# Designing a minibinder against a BrnT-like toxin

The surface that this binder covers on the BrnT-like toxin from Loccivirinae combines hydrophobic side chains, including a leucine, a proline and a methionine, with several acidic residues and a few arginines. The starting design, a 91-residue minibinder, meets it mainly with its first helix and the loop that follows. Every structure here is computed, and every verdict on binding is drawn from those models rather than from measurement.

Target sequence: MREKLYHREIGFPAGFRPPRDLVMVSYSDHALNAAKDDRYGDMHLPPRMRLSDFDVIEIGVIGNRVSKILFRGELDDERDLCIVLIPNGRGPWKCKTVWINIRTDAHNTLNVAKYERV

Starting binder sequence: PPAVVLPIPEDPALLKHARRLAMRAHSKVLKERGEPIDPGGIGDLLRAERSGDRITYTFAVESSSPPPEPQRLIFVADARTDRILSARLLR

This is the structural model for those sequences.
């Protein structure tokens, strides 16, 4: 069953809500190693996130299950933290990937063909 | 103008706004110290005081790296522009 992708600028299907606002986050060795690289700047990866502090940018869905969520939130005056989480109910959510965007990097070149219409 | 203690917002939009300002202020202090920024370190809003167009916020902070170190972030924002006018991080 393929993963269907939704983007906030096209529309999300109704009814997604996380079971709580504050979630613990677990990181793979890849994510931890990438944080030590200069790619993410000098930053501590958050061991927990208050989801309402972030904007939901993209949702992946397989069947009836949310498979991934891309969050974006402010990091400092000029940069945003972008993080993809795999939902895990009340347990720790797994970070699939994390990176930093410049605040003004809007997705103006959105590839609409990749996303489902609502 | 005299400082007035504000109630902690129950409105999620107002709290999100204050937390967004806290993220910017916290990152600013850490960068000034040459320390890694710490987006997971911002905790609860503890106090807000307004004097004219300035709001002074106090947030709980706890370092994201072990061992956790409880701290307080105190910053002043311009209520008209959302500029961070000053910020400090205290133990």
């Amino acid at each position: 069953m393929r993963e269907k992708l939704y983007h906030r600028e096209i529309g999300f299907p109704a009814g997604f809500r996380p079971p709580r606002d504050l979630v613990m986050v677990s990181y793979s060795d890849h994510a931890l190693n990438a944080a030590k690289d200069d790619r993410y700047g000098d930053m501590h990866l958050p061991p927990r996130m208050r989801l309402s502090d972030f904007d939901v940018i993209e949702i992946g869905v397989i069947g009836n299950r949310v498979s991934k969520i891309l969050f974006r939130g402010e990091l400092d005056d000029e940069r945003d933290l972008c993080i993809v989480l795999i939902p895990n109910g009340r347990g720790p959510w797994k970070c699939k990937t994390v990176w930093i965007n410049i605040r003004t990097d809007a997705h103006n070149t959105l590839n609409v063909a990749k996303y489902e219409r609502v | 103008p005299p400082a007035v203690v504000l109630p902690i917002p129950e409105d999620p939009a107002l709290l999100k706004h204050a937390r967004r300002l806290a993220m910017r202020a916290h990152s600013k202090v850490l960068k000034e110290r040459g320390e890694p920024i710490d987006p997971g370190g911002i905790g609860d809003l503890l106090r807000a005081e307004r004097s004219g167009d300035r709001i002074t916020y106090t947030f709980a902070v706890e370092s994201s790296s072990p061992p956790p170190e409880p701290q307080r972030l105190i910053f002043v924002a311009d209520a008209r522009t959302d500029r961070i006018l000053s910020a400090r991080l205290l133990r």

At the start, the binder's helix presents K16, R19, R24 and K31 to target D55, D53, E74 and D76, respectively. Binder residues P36 to P39 run alongside the target loop around H44. Each design is made from, and compared with, the best one so far, called the template. Mutations always refer to the binder.

1. The helix mutations K16L, R19S and K31R give a design predicted to bind far worse. In the template, these positions form salt bridges with target D55, D53 and D76. The variant cannot be placed reliably, so its contacts are unknown. Removing two positive charges opposite acidic residues is a plausible cause, though the mutations cannot be judged separately.

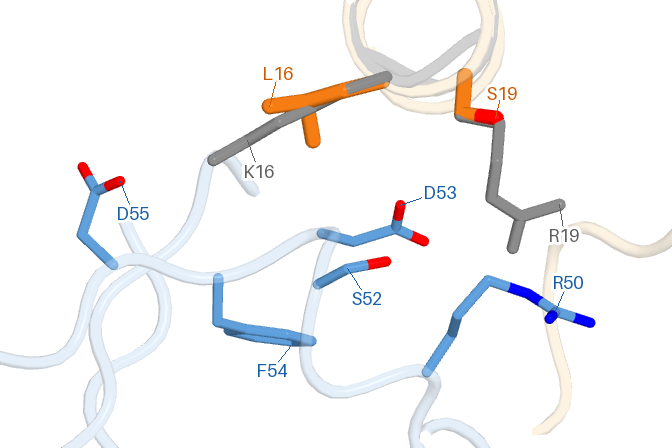
K16L and R19S laid onto the template's pose near target R50, D53 and D55, with old side chains gray, new ones orange and target residues blue. In every panel, a dashed line is a polar contact in that particular model; the text goes by what most predictions agree on, which may be fewer bonds.

2. R20Q, in the helix, leaves the prediction about the same. Glutamine rests against target E74 just as arginine does, which suggests that this contact does not need a positive charge. The starting design remains the template.

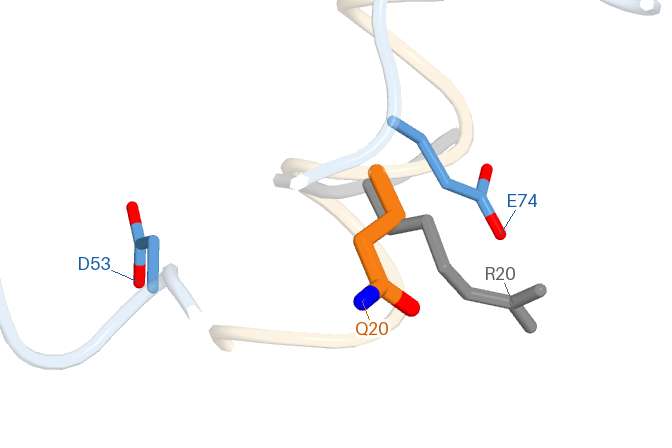
R20Q beside target D53 and E74.

3. With S27A, farther along the helix, the predicted effect is neutral, and the mutation is not kept. Alanine still touches target D76 but cannot make serine's hydrogen bond to the backbone of target L75. That bond seems to add little here, perhaps because a hydroxyl gives up bonds to water to form it.

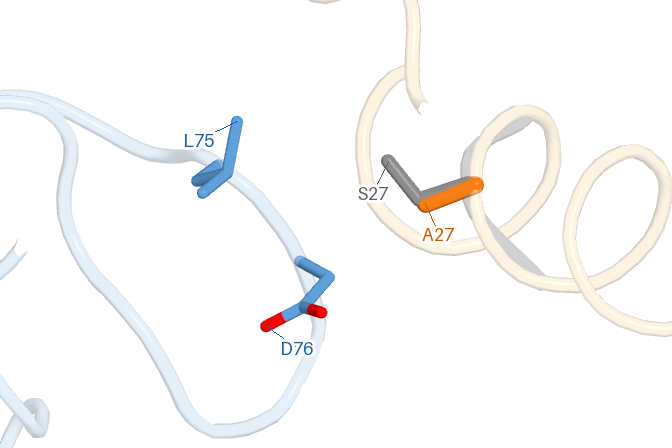
S27A beside target L75 and D76.

4. Combining M23V in the helix with D38H and P39V in the loop is inferior by the score. Binder V23 touches target E74 as well as L75, and H38 stays against target H44. Binder V39 keeps proline's contacts with target P46 and L75 but loses M43. These modest changes single out no culprit.

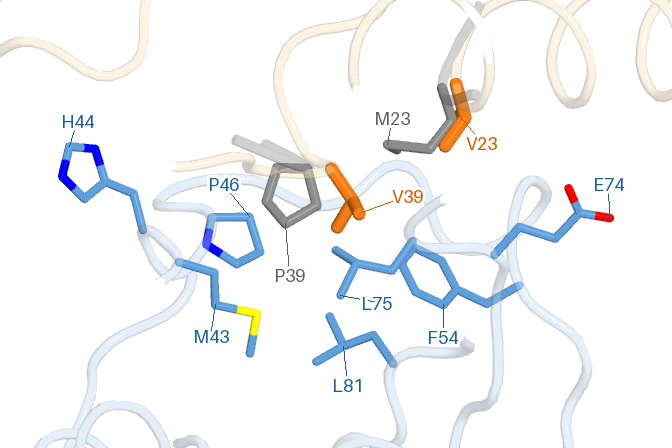
P39V and M23V among target M43, P46, E74 and L75.

5. The helix mutation R19Q is strongly disfavored by the calculation. Arginine forms a salt bridge with target D53, despite the like charge of target R50 nearby. With glutamine, which is polar but neutral, the model finds no dependable binding position. The charge pair probably helps to anchor the helix, and its loss alone could account for design 1.

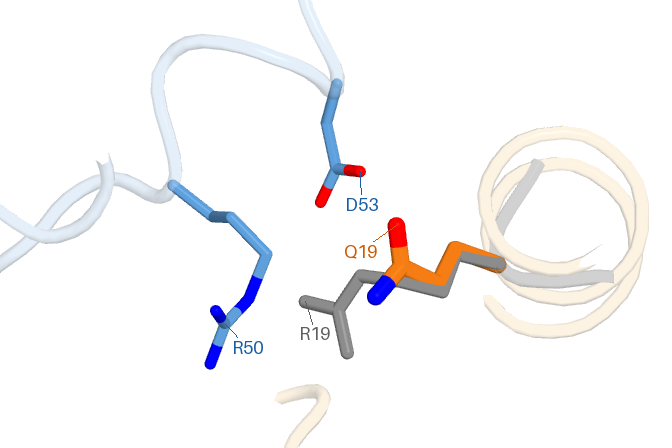
R19Q laid onto the template's pose, with target R50 and D53.

6. P39W, in the loop, is predicted to bind better. Proline touches target M43, P46 and L75. Tryptophan gives up M43, keeps the other two and reaches target M49, F54, L81 and I83. Its broad indole ring appears to fill a hydrophobic pocket that proline only skims, shielding more nonpolar surface from water. This design becomes the template.

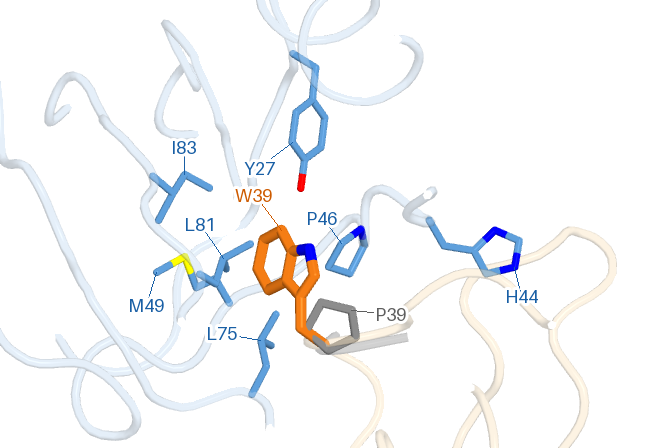
P39W among target P46, M49, L75, L81 and I83.

7. M23S, in the middle of the helix, comes out level by the score and is not adopted. Methionine lies against target L75, whereas serine only grazes target E74. The binder shifts, losing contacts from its P36 to target D42 and M43, while its K16 gains a hydrogen bond to the backbone of target S52. Such gains and losses may cancel.

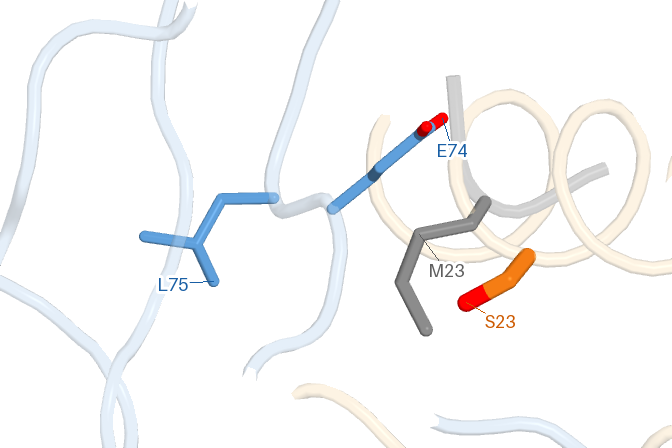
M23S beside target E74 and L75.

8. For W39V in the loop, the predicted effect is strongly negative. Valine retains target P46 and L75 but falls short of M49, F54, L81 and I83. Both side chains are hydrophobic, so the comparison suggests that size and reach are what make tryptophan useful here.

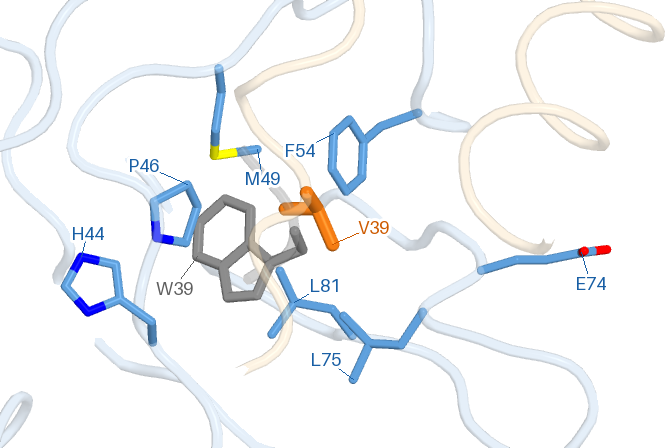
W39V among target P46, M49, F54, L75 and L81.

9. The calculation disfavors R20Y in the helix. In the current template, arginine forms a salt bridge with target D55; tyrosine substitutes a hydrogen bond and leans on target E74. The binder moves, and its M23 and S27 both lose touch with target L75. Since neutral glutamine is tolerated in design 2, the rigid, bulky ring may matter more than the lost charge.

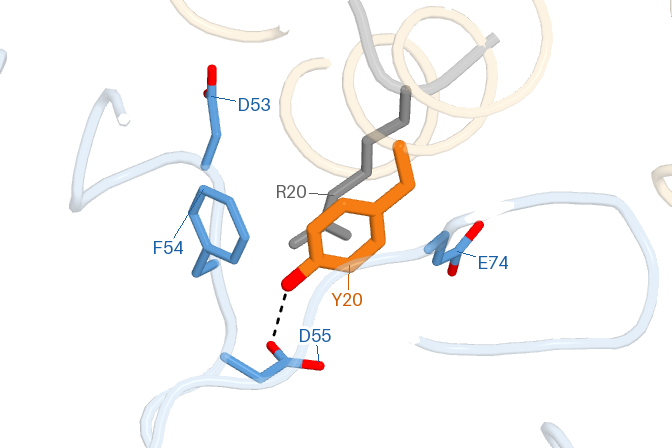
R20Y near target D53, F54, D55 and E74.

10. A design carrying R19Y, R24W and S27M, all in the helix, is far inferior by the score. It gives up the side chains that form salt bridges with target D53, E74 and D77 and a hydrogen bond to target L75. No trustworthy complex emerges. Losing binder R19 may be enough, so little can be concluded about the other two mutations.

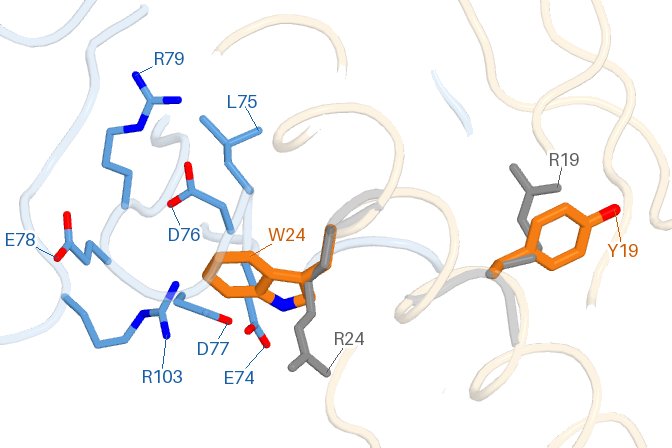
R24W and R19Y laid onto the template's pose, with target E74, D76, D77 and R103.

11. I37T, in the loop, is predicted to bind worse. Isoleucine pairs its backbone with target D42 and H44 and nestles against target M43, L75 and R79. Threonine has only a hydrogen bond to the backbone of target H44, and the binder settles differently. The smaller, more polar side chain probably supports this loop arrangement less well.

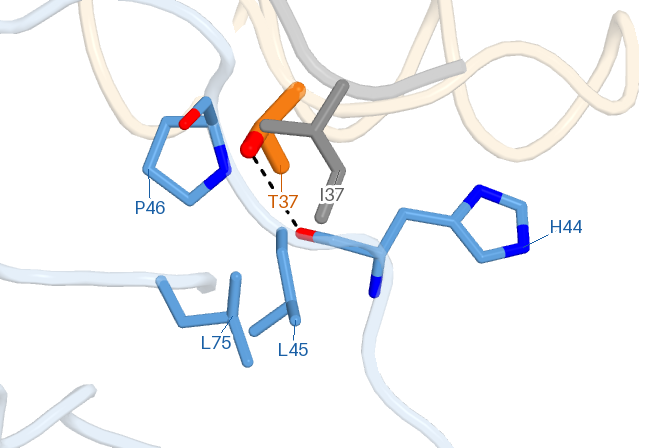
I37T near target H44, P46 and L75, with the old binder laid onto the new pose.

12. Reversing a helix charge with R19E has a large negative predicted effect. The salt bridge to target D53 gives way to two acids that would repel, and the binder's placement becomes uncertain. Glutamate could in principle pair with target R50, but the result suggests that D53 is the partner that counts.

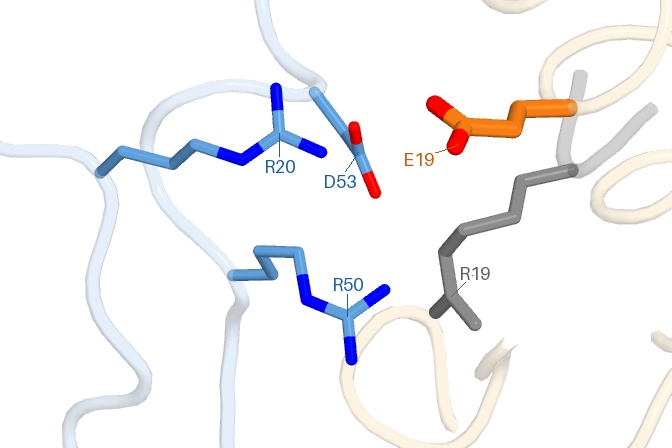
R19E with target R20, R50 and D53.

13. R19P in the helix, P36L in the loop and E62D in the second strand are together heavily disfavored by the calculation. In the template, binder P36 touches target D42, M43 and H44, and binder E62 pairs with target R48. The variant has no reliable arrangement to compare. Proline removes the bridge to target D53 and tends to disrupt helices, making R19P the likeliest cause.

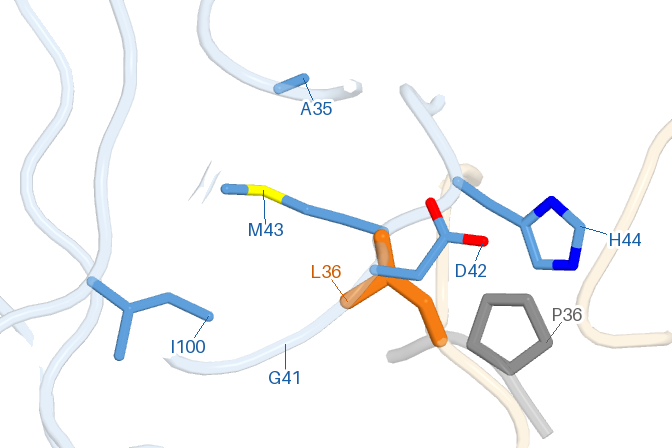
P36L laid onto the template's pose, near target D42, M43 and H44.

14. The helix mutation M23A is predicted to bind far worse. Methionine's contact with target L75 disappears, and alanine finds no lasting partner. The binder shifts, and its S27 loses the hydrogen bond to target L75. Yet serine is also small and causes similar losses without penalty in design 7, so the contacts do not explain the difference.

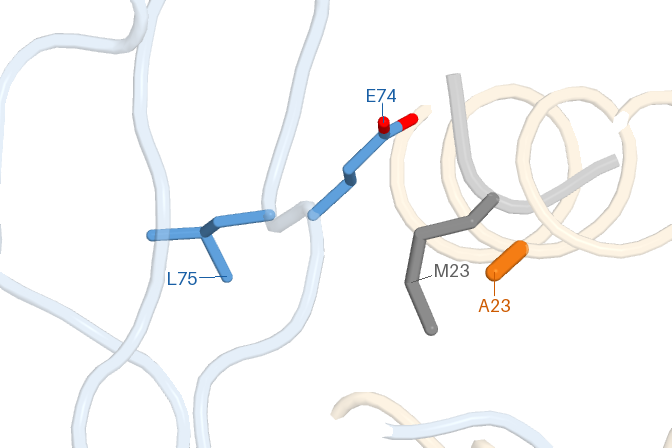
M23A beside target E74 and L75.

15. S27T, in the helix, is superior by the score. Threonine preserves serine's hydrogen bond to the backbone of target L75 and, with its extra methyl group, also presses against that residue. As the binder adjusts, its M23 moves from target L75 to D53 and F54. Since alanine makes no difference here in design 3, the gain probably comes from added packing or the new seating. This design becomes the template.

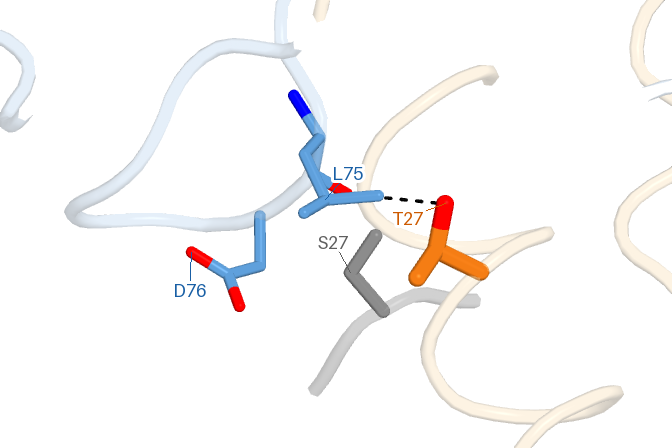
S27T beside target L75 and D76.

16. K16R in the helix, I37N in the loop and E62D in the second strand have no net predicted effect. Binder R16 keeps the salt bridge to target D55 and adds a hydrogen bond to the backbone of target F54. Where isoleucine now only touches target H44, asparagine also bonds to its backbone and reaches target P46. Binder D62 trades a backbone hydrogen bond with target R48 for a salt bridge. Extra polar contacts need not bring a gain, and the template stands.

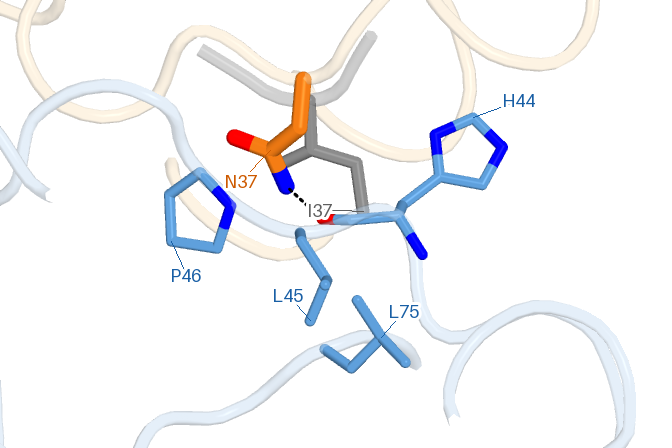
I37N near target H44, L45, P46 and L75.

17. With K16H in the helix and G34T and W39D in the loop, the design is far inferior by the score. In the template, binder K16 pairs with target D55, binder G34 has no regular partner, and binder W39 sits among target P46, F54, L75 and L81. The variant yields no convincing complex. Burying a charge in that hydrophobic pocket would be costly, so W39D is the main suspect, although it is not tested alone.

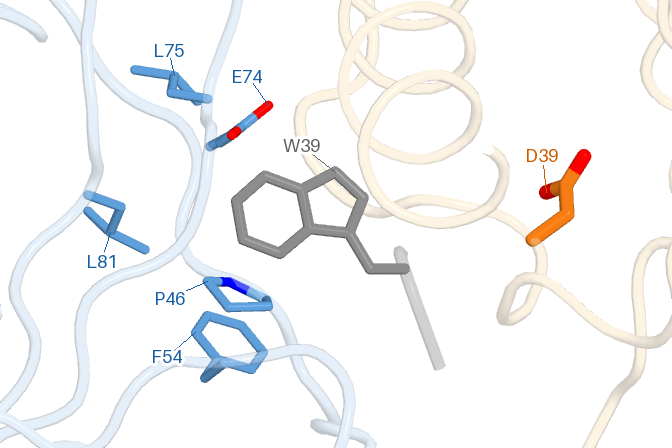
W39D laid onto the template's pose, among target P46, F54, L75 and L81.

18. R20N and K31R in the helix, together with E35D in the loop, are favored by the calculation. Binder N20 gives up the salt bridge to target D55 but hydrogen-bonds to target E74. Binder R31 gains a salt bridge to target D76 while staying near target R79. Binder D35 only brushes target H44, losing a backbone hydrogen bond. The new bonds to the acids may outweigh the losses, but no mutation can take sole credit. All three enter the template.

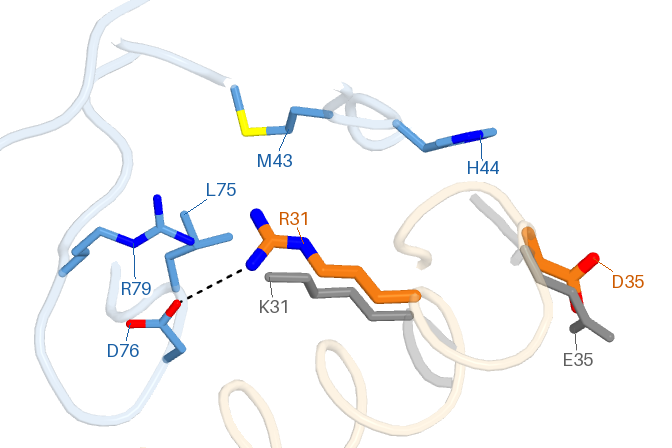
K31R and E35D near target H44, D76 and R79.

19. For M23I in the helix and the loop mutations D35E and R83F, the predicted effect is strongly negative. Binder I23 keeps methionine's contact with target D53 but loses F54, while binder E35 regains its backbone bond to target H44. Binder F83 scarcely reaches target D77, where arginine forms salt bridges with both D77 and E78. The lost charge pairs, the lost packing or both could be responsible, and the template is retained.

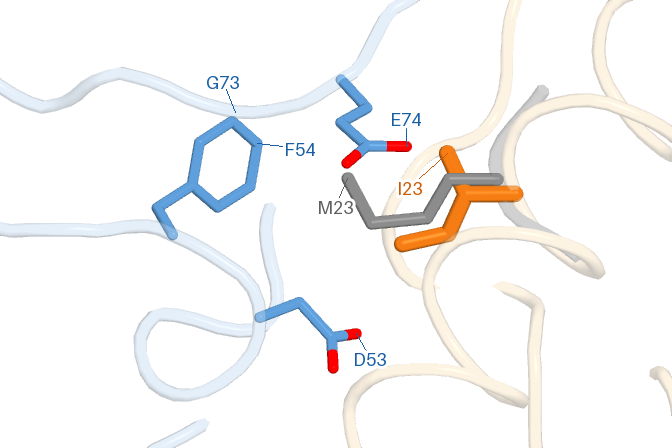
M23I near target D53, F54 and E74.

The best design overall is design 18, which carries R20N, S27T, K31R, E35D and P39W. It is predicted to bind far better than the starting design, and its interface is modelled with confidence.

Final binder sequence: PPAVVLPIPEDPALLKHARNLAMRAHTKVLRERGDPIDWGGIGDLLRAERSGDRITYTFAVESSSPPPEPQRLIFVADARTDRILSARLLR

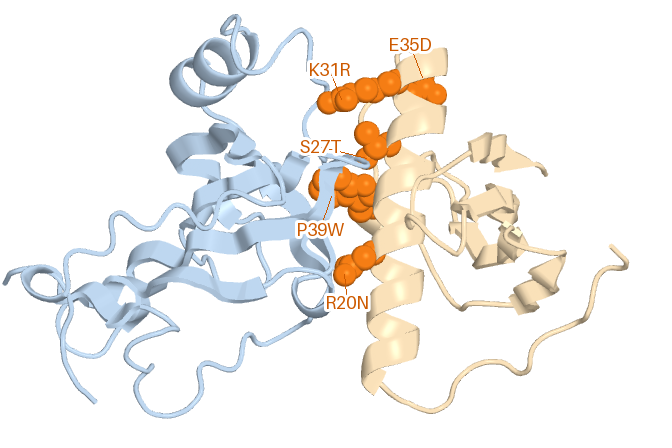
The final complex, with the target pale blue, the binder pale orange and the side chains that differ from the start as orange spheres.

Against this target, the predictions favor a large hydrophobic anchor supported by positive charges facing the acids. The clearest requirements are tryptophan at binder position 39, reaching target P46, F54, L75 and L81, and arginine at position 19, paired with target D53. Threonine suits position 27, where it both bonds to and touches target L75. Binder R24, R31 and R83 complement the acidic stretch from target E74 to E78, though none is tested alone. Position 20 accepts a modest polar side chain, and methionine is the safest choice at 23, where substitutions behave unevenly. The calculations argue against a small or charged residue at 39, a neutral or acidic one at 19, tyrosine at 20, alanine at 23 and threonine at 37.